The target was the flagellar protein FliT from Natronospira.

Target sequence: MAAVFEQEWLERLPLPRRALLERVAELQTEIAEAAAGGDWVRTSELERQRAGKLHQLYRNLDSLSGEEGEALAEVTRRLIEEDRALVDRVARERDRLGVELGSLRRGQRAVDAYTRHAEG

Starting nanobody, numbered sequentially along its chain: QVQLQESGGGLVQPGGSLRLSCAASGFTLSDANTRWYRQAPGEEREFVAFISSNGSSTNYADSVKGRFTISRDNGKNTLYLQMNSLKPEDTAVYFCVARIGVLKLSWGQGTQVTVSS

Predicted complex (target, then binder):
């Protein structure tokens, strides 16, 4: 756990954005737990919720300072790395069970859009 | 200072019951999603049970469904795990876990549960 990283970046963000990020991080944990338990219906529902929260997180990017935007991008990059590990495990189980996990693609698109904006 | 203190573990025969408690301090339990994990010797930590911050949502590992019940007493700031119909496979250290930040989960020290004849 990168406690120094988490504290410094998160303190730069407005409280509503921090709350959304916390909800996304919690959803990622719940998704991993549901997938480990084989509850693919719950996994799919949680992924849809995460996609919605990611969409909310990236609304009104123009309201963020450069520092706030940088912090959002960095925390989001960290969450994407955690999500990649989850996607790999779920993909292996999906192949065994034939389950489609489309909501992960929606989350990636939202983050990709912000990443392009923060770099511009 | 955030702390989670588990208690209630012990030695029990197969088919028996135990109730684990987790006293939280330094934060309000009803503000956090919380869960129980367990770890058997030589194994990775395994998810056991989840309860959402407002208590409206629960989830269980398949291995414990119907036998374990997670609950919370917000007045006592305490999380519980009722474990019934215990099996030798349930032998593990049980951990209370709470989300207290975006990338931060707080873990208790664990309490040993041993199911053996």
């Amino acid at each position: 756990m990168a406690a120094v990283f988490e504290q410094e970046w998160l303190e730069r963000l407005p409280l509503p954005r921090r709350a959304l990020l916390e909800r996304v991080a919690e959803l990622q944990t719940e998704i991993a737990e549901a997938a480990a338990g084989g509850d693919w219906v719950r996994t799919s529902e949680l992924e849809r919720q995460r996609a919605g929260k990611l969409h909310q997180l990236y609304r009104n990017l123009d309201s963020l300072s450069g520092e706030e935007g940088e912090a959002l991008a960095e925390v989001t990059r960290r969450l994407i790395e955690e999500d990649r590990a989850l996607v790999d495990r779920v993909a292996r189980e999906r192949d065994r069970l034939g389950v489609e996990l489309g909501s992960l693609r929606r989350g990636q698109r939202a983050v990709d859009a912000y990443t392009r904006h923060a770099e511009g | 200072q955030v702390q989670l203190q588990e208690s209630g573990g012990g030695l029990v025969q197969p088919g028996g019951s135990l109730r684990l408690s987790c006293a939280a301090s330094g934060f309000t339990l009803s503000d956090a999603n919380t869960r129980w994990y367990r770890q058997a010797p030589g194994e990775e930590r395994e998810f056991v049970a989840f309860i959402s911050s407002n208590g409206s949502s629960t989830n269980y590992a398949d291995s414990v469904k119907g036998r374990f019940t997670i609950s919370r007493d917000n007045g006592k700031n305490t999380l519980y795990l009722q474990m019934n119909s215990l099996k030798p496979e349930d032998t593990a250290v049980y951990f209370c876990v709470a989300r207290i930040g975006v990338l931060k989960l707080s873990w208790g020290q664990g309490t040993q549960v041993t199911v053996s004849s």

The structures and effects on binding described here are a prediction model's estimates, presumably sensible but never measured.

## Variant 1

R35K+F50H+N59M+L105V was predicted to be very harmful to the starting nanobody, the initial working design. Originally, the binder's Arg35 in CDR1 formed salt bridges with target Glu26 and Glu33. In CDR2, Phe50 lay against target Glu30 and Asn59 against target Arg42, while Leu105 in CDR3 had no consistent partner.

The variant could not be placed reliably on FliT. Lysine keeps arginine's charge but lacks its broad, hydrogen-bonding guanidinium group, which may have mattered, although the other substitutions could also have been responsible.

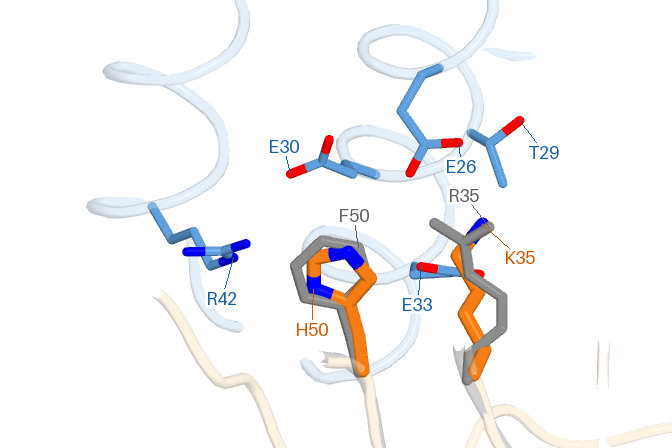
R35K and F50H overlaid on the earlier pose, with old side chains gray, new ones orange, and target residues including Glu26, Glu30 and Glu33 blue. Each close-up shows one of several predicted models, with close polar atoms joined by dashes; only those that persist from model to model count as bonds in the text.

## Variant 2

With N33A+S57L+N59E, the nanobody was expected to be a much weaker binder. Its CDR1 residue Asn33 had hydrogen-bonded to target Glu26, and its Ser57 and Asn59 had touched target Arg42, the serine only lightly. No convincing complex emerged afterwards. Alanine's side chain cannot hydrogen-bond, and the new glutamate brought negative charge toward a largely acidic surface, so either was a plausible cause.

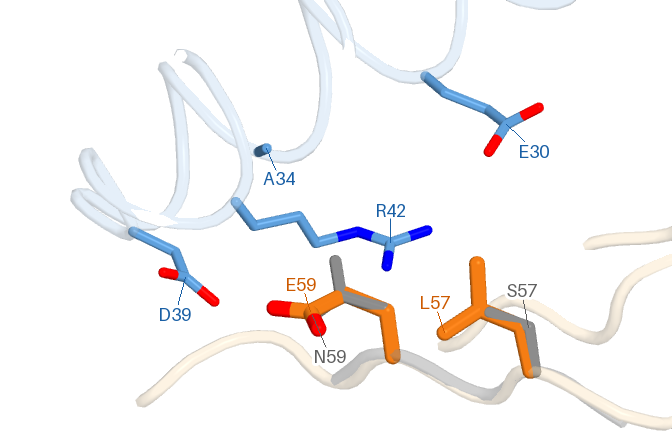
N59E and S57L on the earlier pose, with target Glu30, Asp39 and Arg42.

## Variant 3

F50I+S57G+R99T came out far behind in the prediction. The binder's Arg99, in CDR3, had rested against target Ala25 and Glu26, with a salt bridge to Glu26 and a hydrogen bond to Thr29. Threonine is short and uncharged, which may explain why no dependable binding mode was found. The CDR2 substitutions, beside target Glu30 and Arg42, could have contributed.

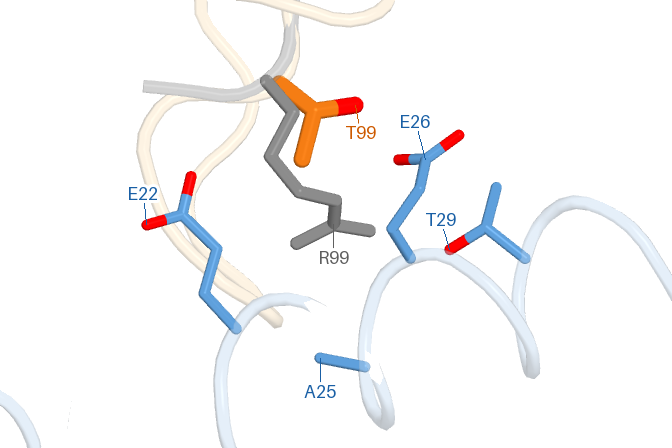
R99T on the earlier pose, with target Ala25, Glu26 and Thr29.

## Variant 4

The single CDR3 substitution L105Y was predicted to be strongly deleterious. The binder's Leu105 had made no lasting contact with FliT, yet with tyrosine there the nanobody's placement became uncertain. The contacts did not explain this, though the larger ring may have disturbed the loop.

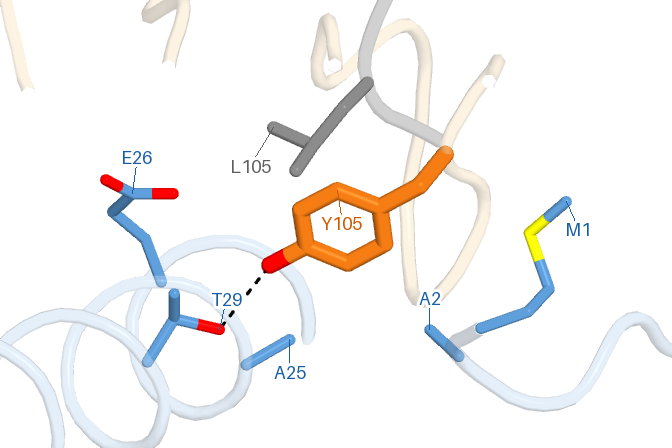
L105Y with target Ala25, Glu26 and Thr29.

## Variant 5

V102P, also in CDR3, was predicted to be helpful and entered the working design. The binder's Val102 had nestled against target Leu10, Leu21 and Glu22 and made a backbone hydrogen bond to Glu6. Proline kept only the Leu10 contact, and the neighbouring binder Leu103 also lost its backbone bond to Glu6.

The gains lay elsewhere. Binder Asn59 left target Arg42 and hydrogen-bonded to the backbone of Glu33, while framework residues Asp62 and Lys65 bonded to the target backbone at Ala36 and Gly37, respectively. Proline restricts a loop's shape, and here it may have seated the whole nanobody more favorably.

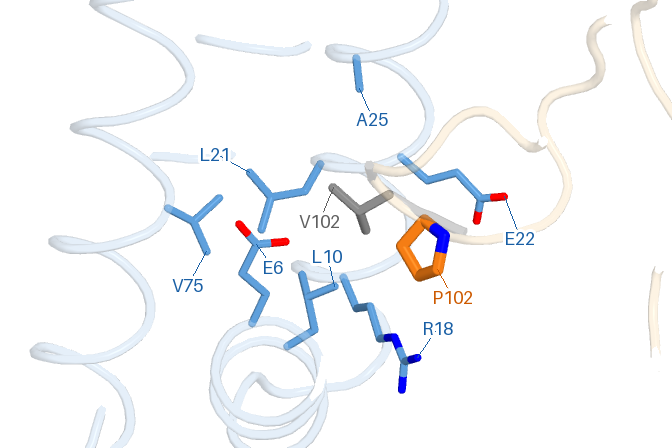
V102P with target Glu6, Leu10, Leu21 and Glu22.

## Variant 6

R35L+R99Y+G101R+P102K was expected to hurt badly. It removed binder Arg35 and Arg99, which between them had paired with target Glu26 and Glu33. It also replaced binder Gly101, which had grazed target Glu22, and the newly adopted proline. The model found no trustworthy complex, suggesting that positive charges further along CDR3 could not make up for what was removed.

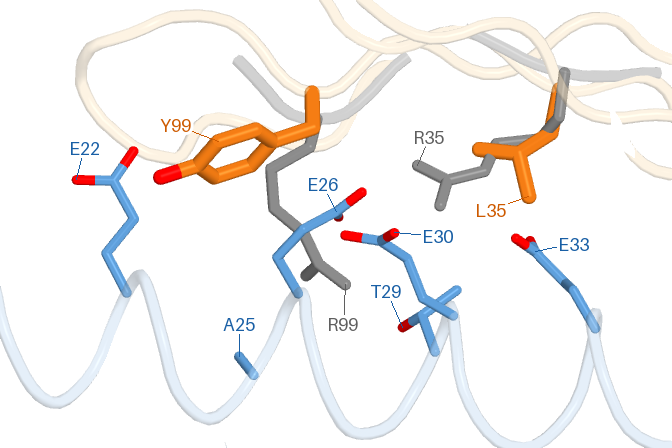
R99Y and R35L on the earlier pose, with target Glu26, Thr29 and Glu33.

## Variant 7

The variant R35E+R99H+G101F fell far behind in the prediction. Glutamate at binder position 35 would face its predecessor's partners, target Glu26 and Glu33, with a like charge. Histidine at 99 is shorter than arginine and mostly neutral, and phenylalanine at 101 added bulk near target Glu22. Any of these might account for the lack of a well-defined complex.

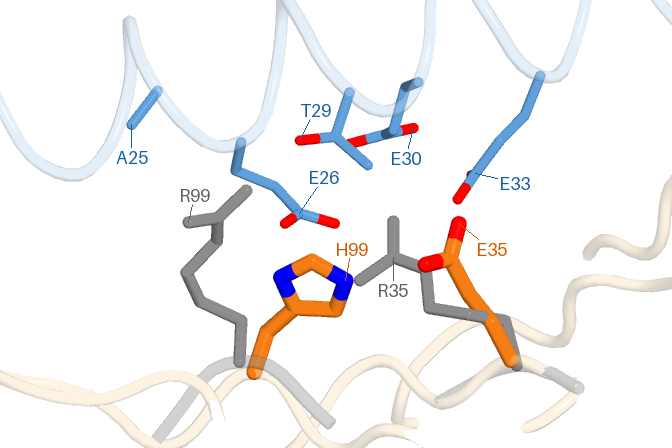
R99H and R35E on the earlier pose, with target Glu26, Glu30 and Glu33.

## Variant 8

R35I+F50D+S57G+R99L was predicted to be severely harmful, and its position on FliT was unresolved. Hydrophobic side chains could not reproduce the arginines' salt bridges. In addition, binder Asp50 put an acid where phenylalanine had met target Glu30, and Gly57 lacked the serine side chain at a position that had been hydrogen-bonding to target Arg42. These likely costs could not be separated.

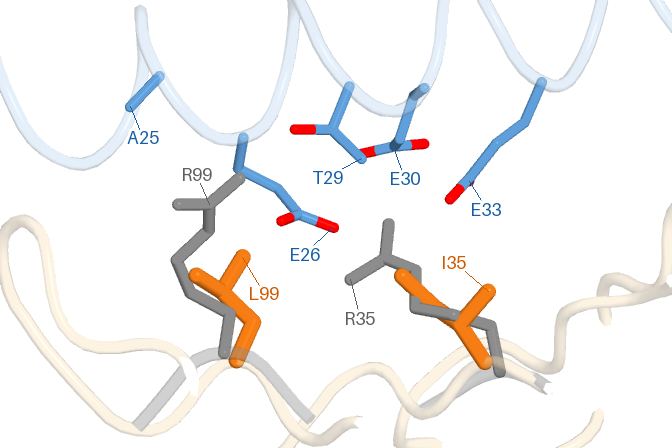
R99L and R35I on the earlier pose, with target Ala25, Glu26 and Glu33.

## Variant 9

N33S alone was expected to give a much weaker binder. In the working design, Asn33 hydrogen-bonded to target Glu26 and Glu30, whereas the serine variant had no reliable docking arrangement. Serine is polar too, but was probably too short to span these glutamates.

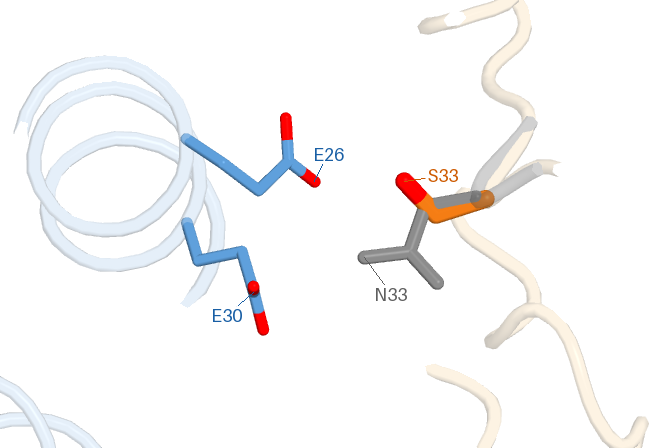
N33S on the earlier pose, with target Glu26 and Glu30.

## Variant 10

N33K+F50V+L103R came out ahead in the prediction and became the working design. Binder Lys33 turned the hydrogen bonds with target Glu26 and Glu30 into salt bridges, though it also approached the positive target Arg42. Binder Val50 gave up phenylalanine's packing against target Glu30 and only brushed Glu33.

In CDR3, Leu103 had leaned on target Leu10. Arginine kept that contact, extended along target Glu6, Leu21 and Ala25, formed salt bridges with Glu6 and Glu82, and hydrogen-bonded to the Leu21 backbone. Its hydrocarbon stem and charged tip seemed well suited to a hydrophobic patch bordered by acids. Binder Lys104 also gained a contact with target Ala3. The new salt bridges offered a plausible explanation, but no substitution was tested alone.

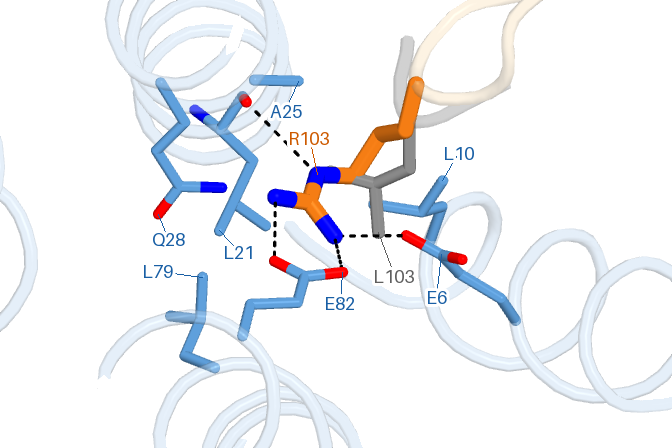
L103R with target Glu6, Leu10, Leu21 and Glu82.

## Variant 11

A32V+N54S+P102L+R103L was predicted to be deleterious. Binder positions 32 in CDR1 and 54 in CDR2 had no regular target partners before or after, and Leu102 touched target Leu10 and Glu22 as proline had. Binder Leu103 still lay against target Glu6, Leu10 and Leu21, but lacked arginine's salt bridges, its hydrogen bond and its Ala25 contact. That loss was the most visible candidate for the setback.

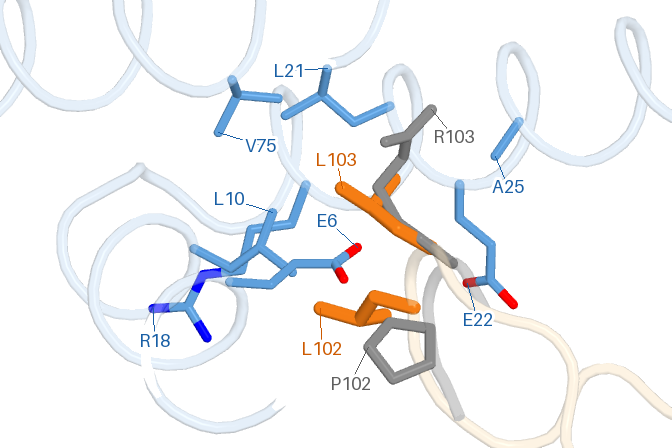
R103L and P102L with target Glu6, Leu10, Leu21 and Glu22.

## Variant 12

L29F+A32V+S57T+T58I was expected to help, and all four substitutions were carried forward. Neither binder positions 29 and 32 in CDR1 nor 57 and 58 in CDR2 held a steady contact with FliT, before or after, so the contacts left the gain unexplained. Bulkier or beta-branched side chains may have steadied the loops.

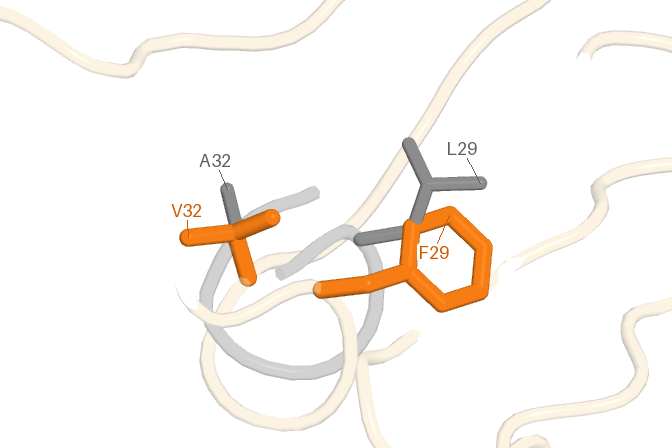
L29F and A32V, with no target residue near enough to be drawn.

## Variant 13

With K33N+R35D+V50K+R99I, the nanobody came out far behind in the prediction. Its Lys33, Arg35 and Arg99 had together paired with target Glu26, Glu30 and Glu33. The variant removed those positive charges, put an acid among them and yielded no credible complex. A lysine at binder position 50, near target Glu33, apparently could not compensate.

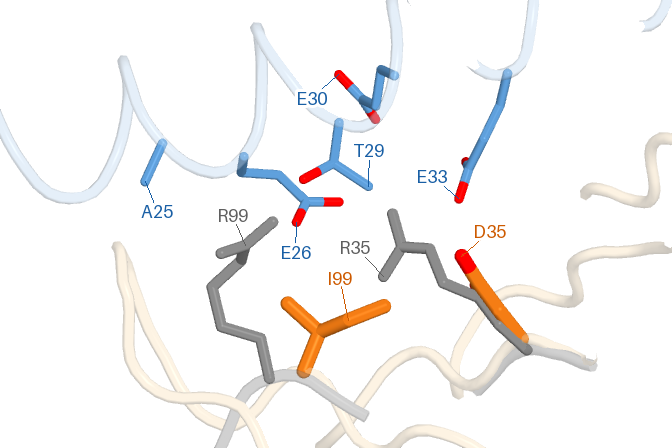
R99I and R35D on the earlier pose, with target Glu26, Glu30 and Glu33.

## Variant 14

P102I was predicted to be very harmful. Binder Pro102 had contacted target Leu10 and Glu22, whereas isoleucine contacted Leu21 and Glu22. Next door, binder Arg103 lost its packing against target Leu10 and Leu21 and its hydrogen bond to the Leu21 backbone. Since proline had also outperformed valine, its advantage probably lay in shaping the loop more than in supplying hydrophobic surface.

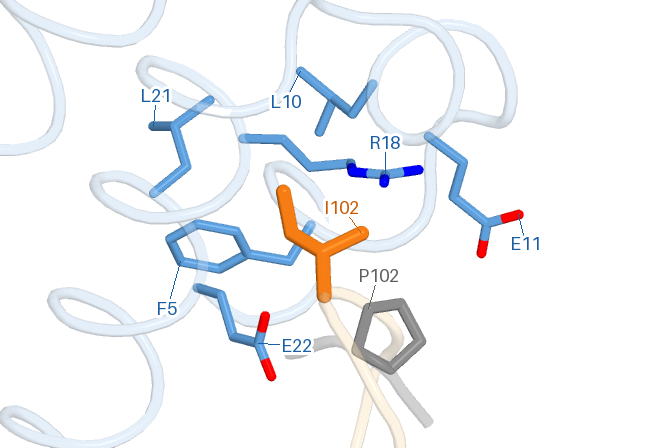
P102I with target Leu10, Leu21 and Glu22.

## Variant 15

K33L+R99P+R103P was expected to produce a far weaker binder. The replaced side chains had supplied salt bridges to target Glu6, Glu26, Glu30 and Glu82, and the model could not settle on a placement for the variant. The new prolines may also have distorted CDR3, since a backbone constraint that suits one position need not suit its neighbours.

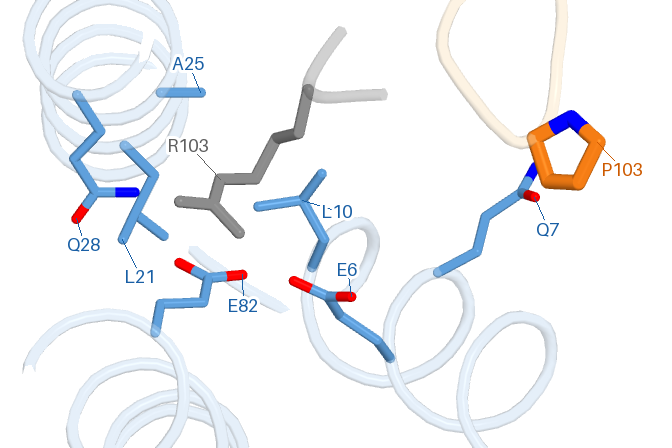
R103P on the earlier pose, with target Glu6, Leu10, Leu21 and Glu82.

## Variant 16

R35I+R99Y+R103L+L105I was predicted to be highly deleterious, with no clear bound arrangement. Uncharged residues replaced the binder arginines that had engaged target Glu26, Glu33, Glu6 and Glu82, which probably mattered. Binder Leu105 had only skimmed target Thr29, but after L105Y its replacement could not be assumed harmless.

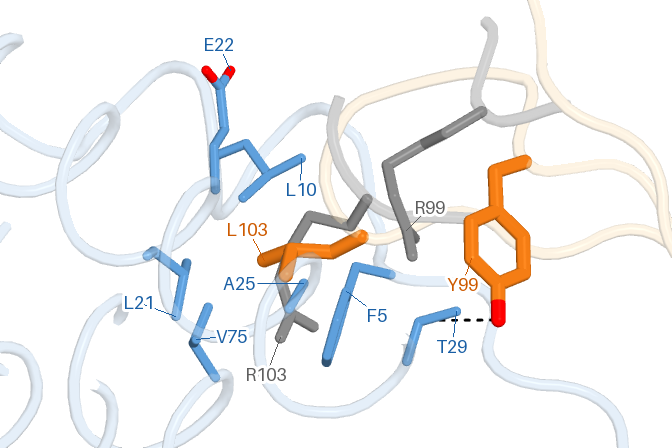
R103L and R99Y with target Leu10, Leu21, Ala25 and Thr29.

## Variant 17

K33N+I100E+R103L+K104L was expected to hurt greatly. Binder Asn33 still reached target Glu26 and Glu30, but through hydrogen bonds instead of salt bridges. Binder Leu103 lay against target Glu6 and Val75, without arginine's salt bridges or its contacts with Leu10, Leu21 and Ala25. Binder Leu104 kept the contact with target Ala3 and added a backbone hydrogen bond to Glu6, while CDR3 position 100 remained without a stable partner.

Elsewhere, binder Val50 settled against target Glu33, and binder Asp62 left target Leu97. Every substitution made the nanobody less positive, a plausible collective handicap against this acidic site.

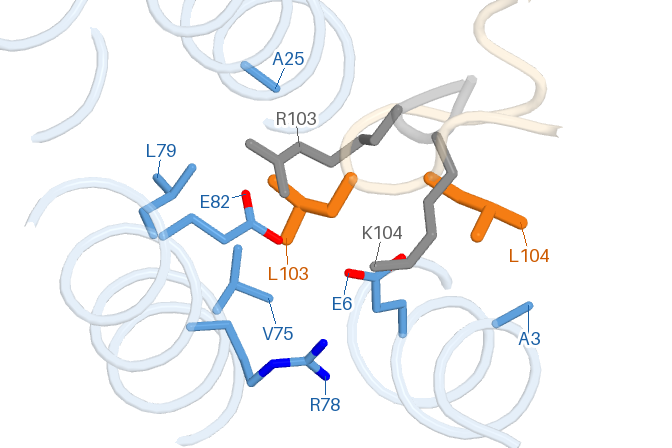
R103L and K104L with target Ala3, Glu6, Val75 and Glu82.

## The resulting design

The best design was variant 12, which carried L29F+A32V+N33K+F50V+S57T+T58I+V102P+L103R. It came out far ahead of the starting nanobody in the prediction, with a confidently modelled interface.

Final sequence: QVQLQESGGGLVQPGGSLRLSCAASGFTFSDVKTRWYRQAPGEEREFVAVISSNGSTINYADSVKGRFTISRDNGKNTLYLQMNSLKPEDTAVYFCVARIGPRKLSWGQGTQVTVSS

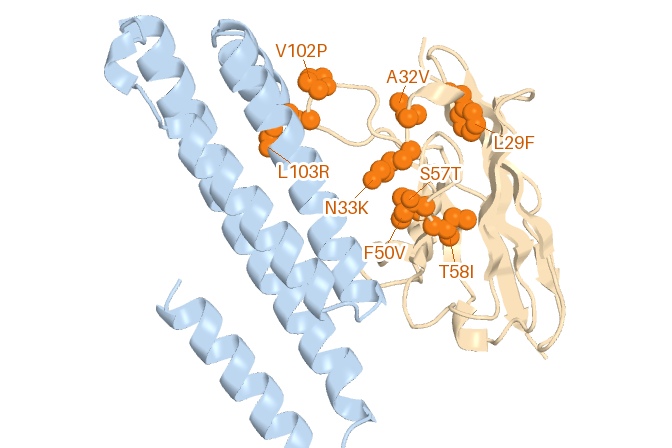
The whole final complex, with FliT pale blue, the nanobody pale orange, and side chains that differ from the start as orange spheres.

## What FliT wanted from a binder

The predictions favored long, positive side chains facing the target's helical stripe of Glu26, Glu30 and Glu33. Binder Lys33, Arg35 and Arg99 filled that role. Every variant that replaced either arginine fared much worse, though neither was changed alone. At position 33, asparagine was workable and serine was not.

In CDR3, the favored pair was Pro102, probably for loop shape, and Arg103, which lay across target Leu10, Leu21 and Ala25 while reaching Glu6 and Glu82. The unchanged framework completed the modelled interface: Tyr37 hydrogen-bonded to target Glu33, Phe47 covered target Glu33 and Ala36, Glu44 paired with target Arg92, and Asp62 and Lys65 bonded to the target backbone at Ala36 and Gly37.

The predictions disfavored combinations that put acidic or hydrophobic residues in place of the binder's salt-bridging side chains, as well as isoleucine at 102 and tyrosine at 105. They favored positive charge with the reach to meet particular glutamates, presented by a loop that held it in place.